The target is a histone acetyltransferase from Providencia.

Target sequence: MYVIRLANVSDARLLPDIEKSAAQIFLGHEKFSWIAQGNVQTEQDHLNFIQRKMEWVAVNGSDEPIGFINVEKQVNSLHICELSVCQQWQGQGIGKQLVNHIIDLALAQKIPAISLTTFCDIPWNAPYYQRLGFHIIKHENLTNELKSILQHEMDAGFQVDERCAMIKIVN

Starting minibinder sequence: SKSLLVKYSVDSKTKSDAEIKAAEEKAQALADEFENGFNPNYTDEEVEAYQRRLIKAAKKLAKKNPGFDFVFHWPILF

Here is the predicted structure of the unmutated complex.
């Protein structure tokens, strides 16, 4: 049993460790194990999302966070900034339910799309989102907002072909 | 003003379709109770307290109905 609720200020301190836990899936990967040691969203990053009412948590029966999703509103989309489920709760559909929550929010607010960036060739990244109805956006069709996000990722050290932008149209 | 979007799901690997439907009716009753009791003018602190009440009630429902997977979605829209 778990509940998806709006994140609050007291959650913020706990959420960086959830992202670190979620990244442990990369430890078994031959080429991408370094991702498990990468930087995560900080407590202050989470406080900023929470202040804007742009973050939701999945919580257990003791109201303890086990996963989160945060978003940023773009011109024609809700952009998923981070989706993380702690390692011991992975494989139970919590990530799908957090994404479904954002879909419901977009429908309620008449926002026509949801977007994200992810690793193109990692099985629990782009193929995962493809099963949820997202499609990889060809470079020539990128919005200026998505180009800026991908450029920022490249400035932070990602290679140009490691990351891709994806979109789901919601009706 | 604030609004509450209440959704739920109930599943089981071991229960019959009839048993799942009965558990869904209990989840619907809980969802209706909390949707009807929500005050759009709650402060952030009152929202937090209300969320804790839902979580406690959902935990109690799950404990009384073993073998079901309950999920509650209740985003607050601004």
């Amino acid at each position: 049993m778990y509940v998806i609720r709006l994140a609050n200020v007291s959650d913020a301190r706990l959420l960086p460790d959830i992202e670190k836990s979620a990244a442990q899936i990369f430890l078994g990967h031959e080429k991408f194990s370094w991702i498990a040691q990468g930087n995560v969203q900080t407590e202050q990053d989470h406080l900023n999302f929470i202040q804007r009412k742009m973050e939701w948590v999945a919580v257990n029966g003791s109201d303890e966070p086990i996963g989160f999703i945060n978003v940023e509103k773009q011109v024609n989309s809700l952009h998923i900034c981070e989706l993380s489920v702690c390692q011991q709760w992975q494989g139970q559909g919590i990530g799908k339910q957090l994404v479904n929550h954002i879909i419901d929010l977009a429908l309620a607010q008449k926002i026509p799309a949801i977007s994200l960036t992810t690793f193109c060739d990692i099985p629990w990244n782009a193929p995962y989102y493809q099963r949820l109805g997202f499609h990889i956006i060809k470079h020539e069709n990128l919005t200026n907002e998505l180009k800026s996000i991908l450029q920022h990722e490249m400035d932070a050290g990602f290679q140009v072909d490691e990351r891709c932008a994806m979109i789901k149209i919601v009706n | 003003s604030k609004s509450l979007l209440v959704k739920y799901s109930v599943d089981s690997k071991t229960k019959s379709d009839a048993e799942i439907k009965a558990a869904e009716e209990k989840a619907q009753a809980l969802a209706d109770e909390f949707e009807n009791g929500f005050n759009p003018n709650y402060t952030d602190e009152e929202v937090e307290a209300y969320q804790r009440r839902l979580i406690k009630a959902a935990k109690k429902l799950a404990k009384k109905n073993p073998g079901f997977d309950f999920v509650f979605h209740w985003p607050i829209l601004f």

Every structure and binding outcome here is a computed prediction, not a laboratory measurement.

What happens with the binder swap Ile55→Lys? Ile55, on the second helix, rests against the target's Val3, Val59, Gly61 and Asp63.

Result: The predicted effect is strongly negative, and the starting design stays. The candidate cannot be placed reliably on the target. Burying a charge beside the valines probably costs more than Asp63 can repay.

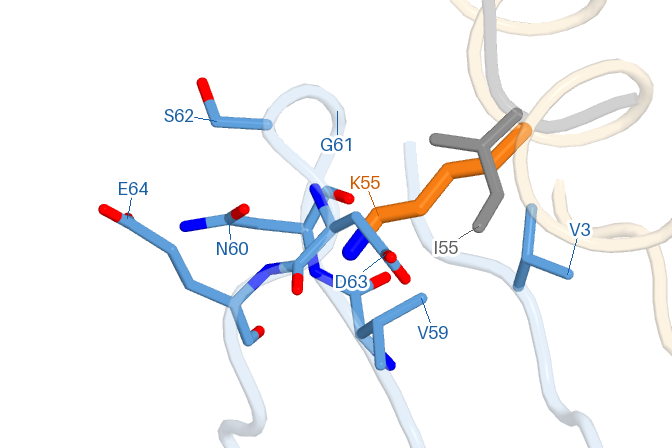
Ile55→Lys, overlaid on the earlier pose, with the old side chain gray, the new one orange and target residues, including Val3, Val59 and Asp63, blue. These views use one predicted model apiece and draw its polar contacts as dashes; the discussion ignores those that don't recur across predictions.

What about Phe72→Met, on the binder's second strand? Phe72 forms backbone hydrogen bonds with the target's Tyr2 and Ile4 and touches its Val3.

Result: A large negative effect is predicted, with no dependable binding arrangement. Flexible methionine may support the paired strands less well than a rigid ring.

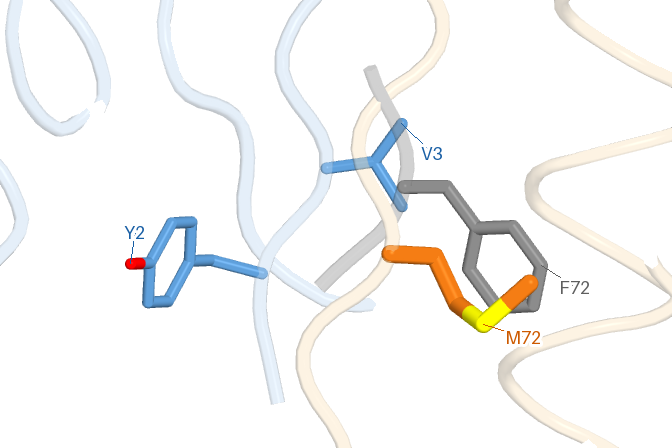
Phe72→Met beside the target's Tyr2 and Val3.

How does Val71→Trp fare? This neighbor on the binder strand lies against the target's Tyr2.

Result: The prediction is negative, and the binder's position becomes uncertain. Valine's branched shape suits strands, and tryptophan may be too bulky here.

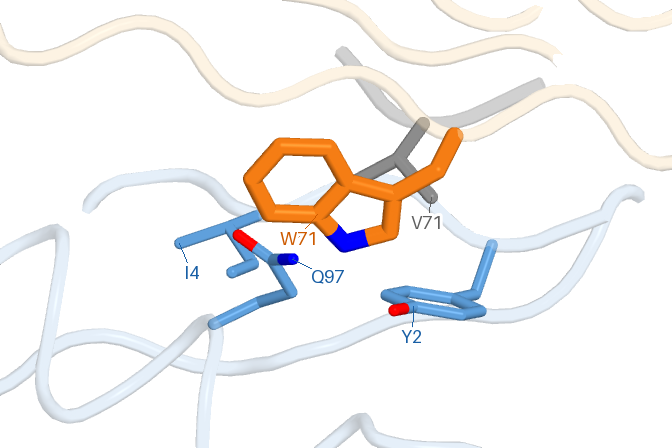
Val71→Trp with the target's Tyr2, Ile4 and Gln97.

What does Phe72→Arg do? It replaces the binder ring that meets the target's Val3 where the strands pair.

Result: The predicted effect is strongly negative, and no clear complex emerges. A charged side chain is probably a poor partner for that nonpolar valine.

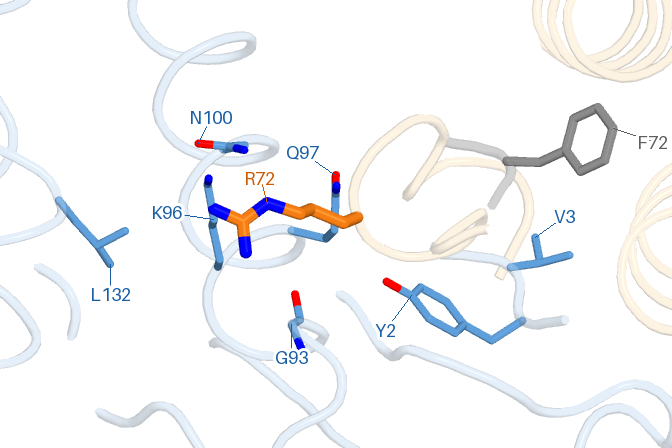
Phe72→Arg, overlaid on the earlier pose, with target residues including Tyr2, Val3 and Gln97.

What follows from Ala62→Val? Ala62, on the binder's second helix, touches the target's Met1.

Result: This swap has a negative predicted effect and leaves the docking unresolved. Valine is larger and less suited to helices than alanine, and either could matter.

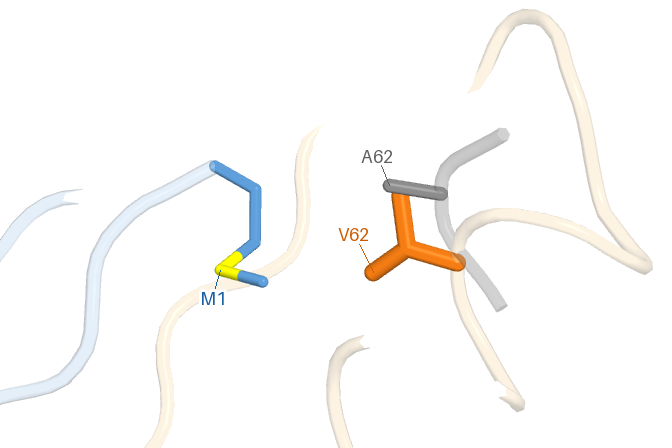
Ala62→Val next to the target's Met1.

And Phe72→Leu? An aliphatic side chain takes the place of the binder's ring against the target's Val3.

Result: The predicted effect is negative, though milder than with methionine or arginine, and the placement is again unreliable. Leucine may preserve part of the packing that phenylalanine's broad face provides.

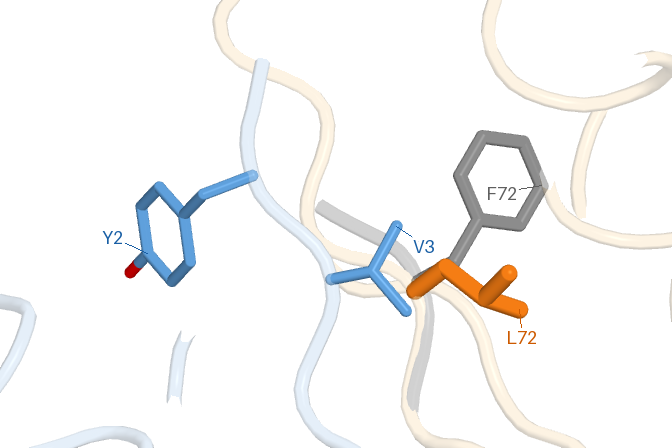
Phe72→Leu with the target's Tyr2 and Val3.

What comes of Gln51→Arg? From the binder's second helix, Gln51 lies along the target's Arg5 and hydrogen-bonds to the backbone of its Leu6.

Result: The prediction is strongly negative, with no trustworthy pose. Arginine probably disrupts that hydrogen bond while bringing a like charge up to Arg5.

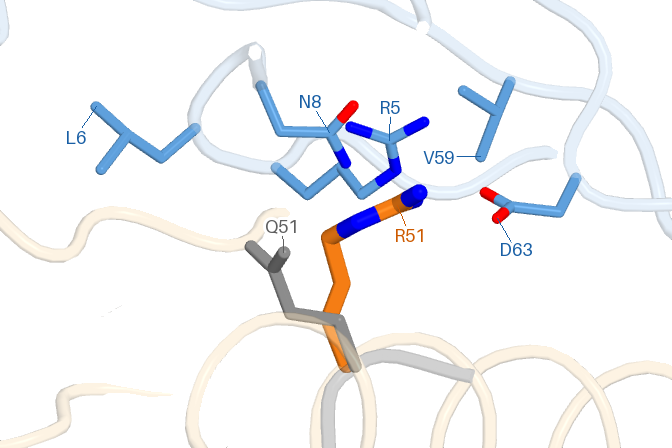
Gln51→Arg, overlaid on the earlier pose, near the target's Arg5, Leu6 and Asn8.

Where does Ala58→Leu lead? Ala58, on the same binder helix, only grazes the target's Met1 and Val3.

Result: A negative effect is predicted, so the starting design remains the best design so far. The candidate has no well-defined position, perhaps because the gap is too narrow for leucine.

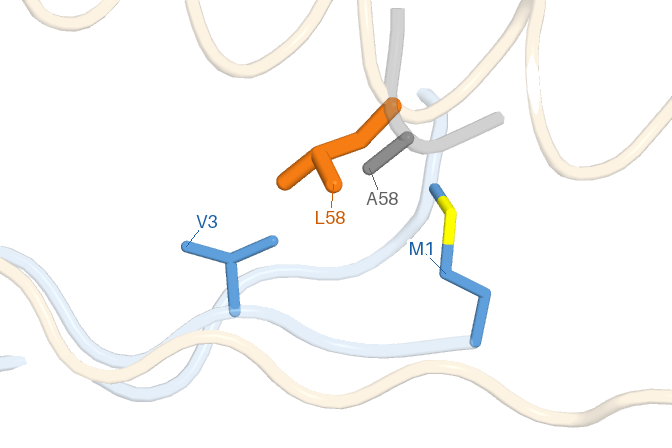
Ala58→Leu near the target's Met1 and Val3.

What happens with Pro75→Phe? Pro75, on the binder's second strand, touches His101 in a target helix.

Result: The predicted effect is strongly positive, and this candidate becomes the best design so far. Phe75 keeps the His101 contact and reaches the target's Asp104 and Leu105, while the binder's Phe70 now meets the target's Met1. The ring probably covers helix surface that proline cannot reach, and removing proline may also suit the strand.

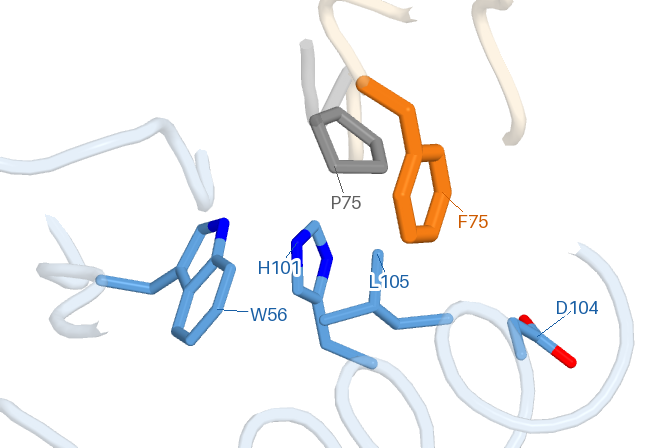
Pro75→Phe among the target's Trp56, His101, Asp104 and Leu105.

With Phe75 carried forward, what does Lys7→Tyr do? Lys7, on the binder's first strand, touches the target's Asp104 and forms a salt bridge with it.

Result: The predicted effect is neutral, and the swap is not kept. Tyr7 touches Asp104 without the salt bridge, which suggests that the charge pair is dispensable. The binder's Leu54 gains contact with the target's Val3, while the binder's His73 loses the target's Ile4.

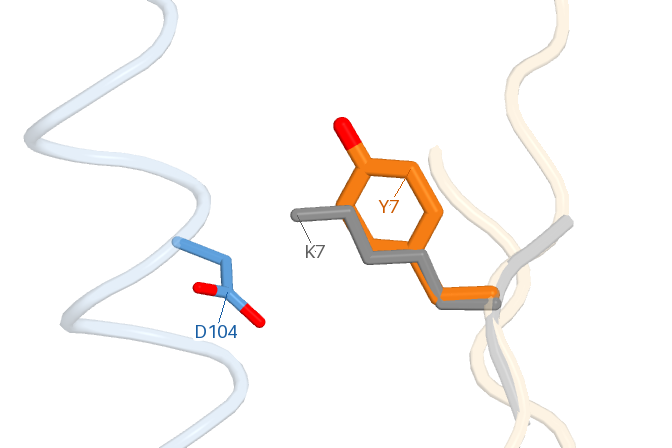
Lys7→Tyr beside the target's Asp104.

How about His73→Phe? His73, on the binder's second strand, touches the target's Ile4 and both contacts and hydrogen-bonds to its Gln97 and His101.

Result: The prediction is strongly negative. Phe73 retains only Ile4, and the binder's Phe70 loses both its contact with the target's Met1 and its backbone bond to the target's Tyr2. Histidine's ring nitrogens, which phenylalanine lacks, probably help seat the whole strand.

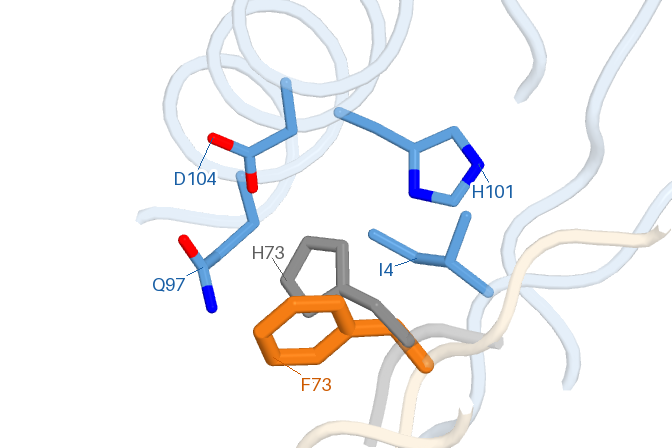
His73→Phe with the target's Ile4, Gln97, His101 and Asp104.

What of His73→Trp? A larger ring replaces the binder histidine that bonds to the target's Gln97 and His101.

Result: Here too a large negative effect is predicted, this time without a reliable complex. Tryptophan can donate a hydrogen bond, but its size and geometry probably cannot reproduce histidine's fit.

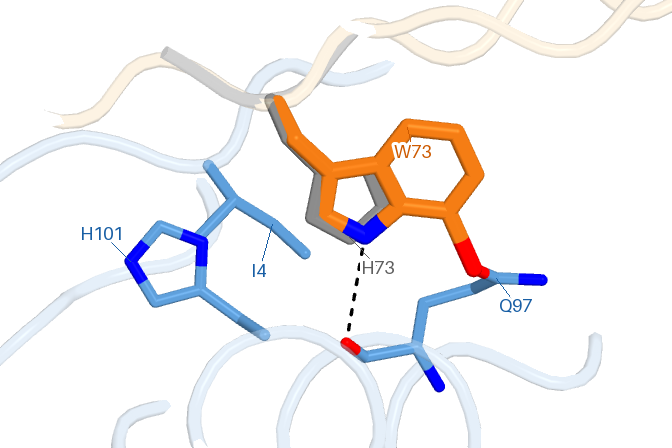
His73→Trp near the target's Ile4, Gln97 and His101.

How does Ile55→Val compare? In the best design so far, this binder helix residue meets the target's Val3, Gly61 and Asp63.

Result: The predicted effect is positive, and Val55 is carried forward with Phe75. Valine touches the same residues, so the contacts do not explain the gain. Taken with the lysine candidate, it suggests a site that suits a compact, nonpolar group.

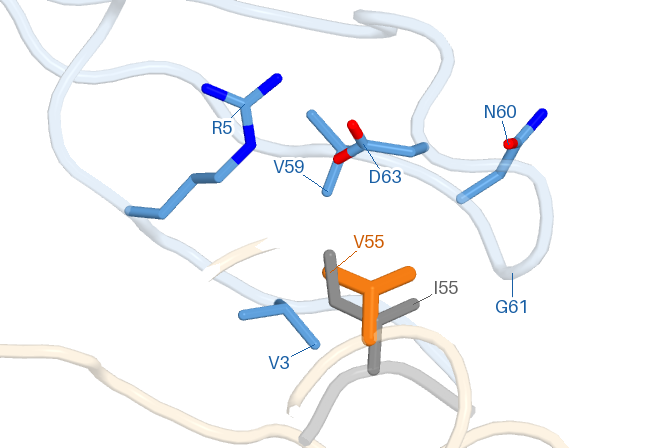
Ile55→Val with target residues including Val3, Val59, Gly61 and Asp63.

What does Phe70→Trp bring? Phe70, on the binder's second strand, touches the target's Met1 and makes a backbone hydrogen bond with its Tyr2.

Result: The prediction is essentially unchanged, so Phe70 stays. Trp70 keeps both interactions, suggesting that either ring serves. The binder's Gln51 gains a hydrogen bond to the target's Asn8 and the binder's Val71 reaches the target's Gln97, but the binder's Leu77 leaves the target's Ala108.

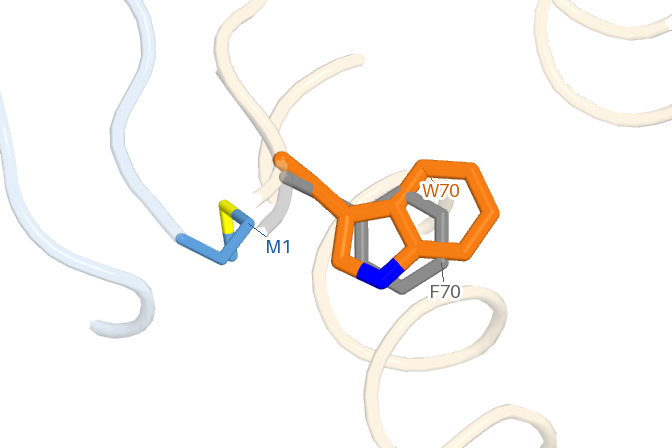
Phe70→Trp beside the target's Met1.

And Trp74→Ile, further along that binder strand? Trp74 lies against the target's Arg5 and shares a backbone hydrogen bond with its Ile4.

Result: A positive effect is predicted, and Ile74 joins the best design so far. It keeps both interactions and adds the target's Val3. Isoleucine's preference for strands and its nonpolar packing may both help. The binder's Val71 again gains the target's Gln97 and its Leu77 loses the target's Ala108, but those shifts also accompany the neutral Trp70 candidate.

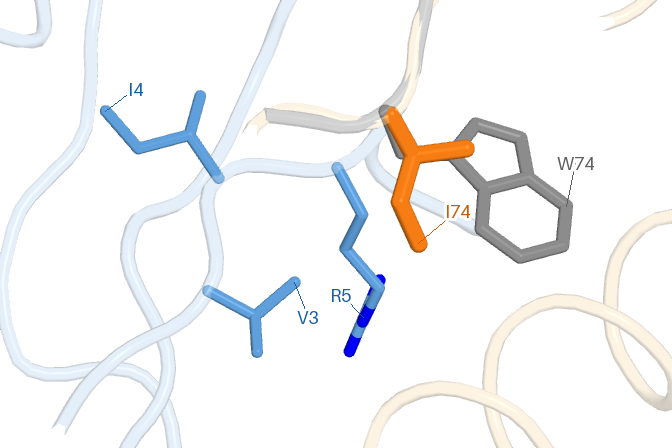
Trp74→Ile along the target's Val3, Ile4 and Arg5.

What follows from Lys59→Ala? Lys59, on the binder's second helix, contacts the target's Met1 and Gly61.

Result: The predicted effect is neutral, and lysine is retained. Ala59 touches only Gly61, while the binder's Val55 and Ala58 lose the target's Gly61 and Met1, respectively. These contacts apparently contribute little.

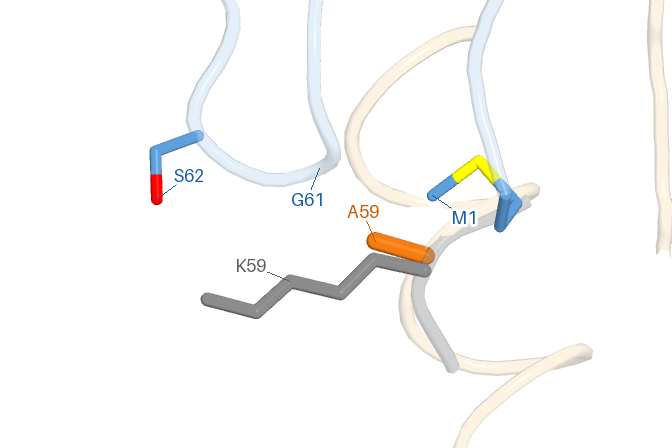
Lys59→Ala near the target's Met1, Gly61 and Ser62.

What happens with Glu48→Tyr? Glu48, earlier on that binder helix, rests against Asn8 in a target loop.

Result: No appreciable change is predicted, and Glu48 stays. Tyr48 also touches Asn8 and finds no new partner, so this position seems tolerant.

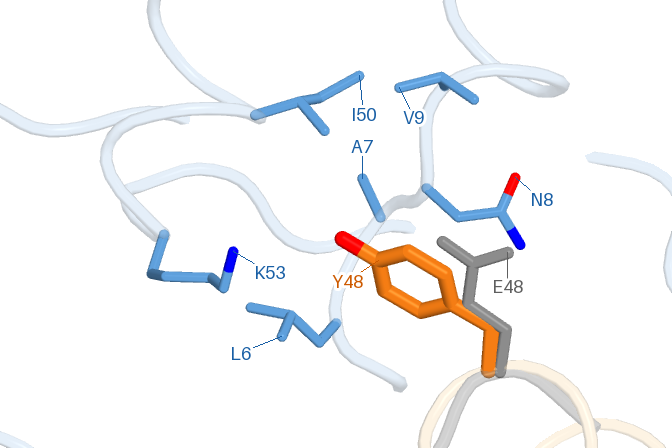
Glu48→Tyr with target residues including Asn8, Val9 and Lys53.

The best design overall carries Ile55→Val, Trp74→Ile and Pro75→Phe. Their combined predicted effect is strongly positive relative to the start, and the interface is modelled with confidence.

Final sequence: SKSLLVKYSVDSKTKSDAEIKAAEEKAQALADEFENGFNPNYTDEEVEAYQRRLVKAAKKLAKKNPGFDFVFHIFILF

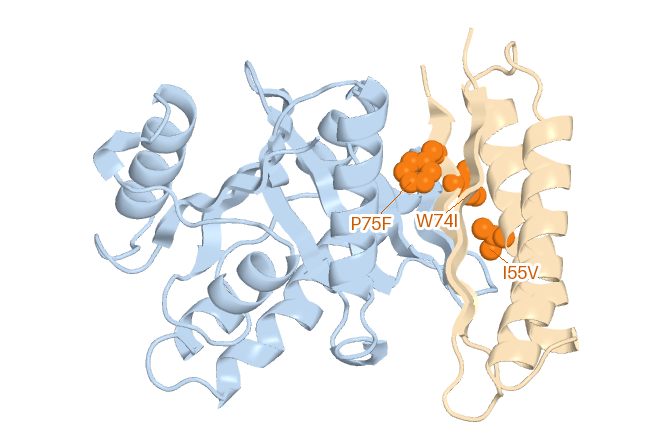
The final complex, with the target pale blue, the binder pale orange and the side chains from Ile55→Val, Trp74→Ile and Pro75→Phe as orange spheres.

So what does this target want from a binder? The predictions favor a strand whose positions 70, 72 and 74 pair, backbone to backbone, with the target's Tyr2 and Ile4. Along it they favor phenylalanine at 72 and isoleucine at 74 against the target's Val3, histidine at 73 bonding to the target's Gln97 and His101, and phenylalanine at 75 across the target's His101, Asp104 and Leu105. On the binder's helix, they favor glutamine at 51 for the backbone of the target's Leu6, and a compact, nonpolar valine at 55.

The predictions disfavor positively charged side chains at binder positions 51, 55 and 72, methionine or leucine at 72, larger rings at 73, and added bulk at 58, 62 and 71. Positions 7, 48, 59 and 70 appear more forgiving, though that rests on a single swap at each.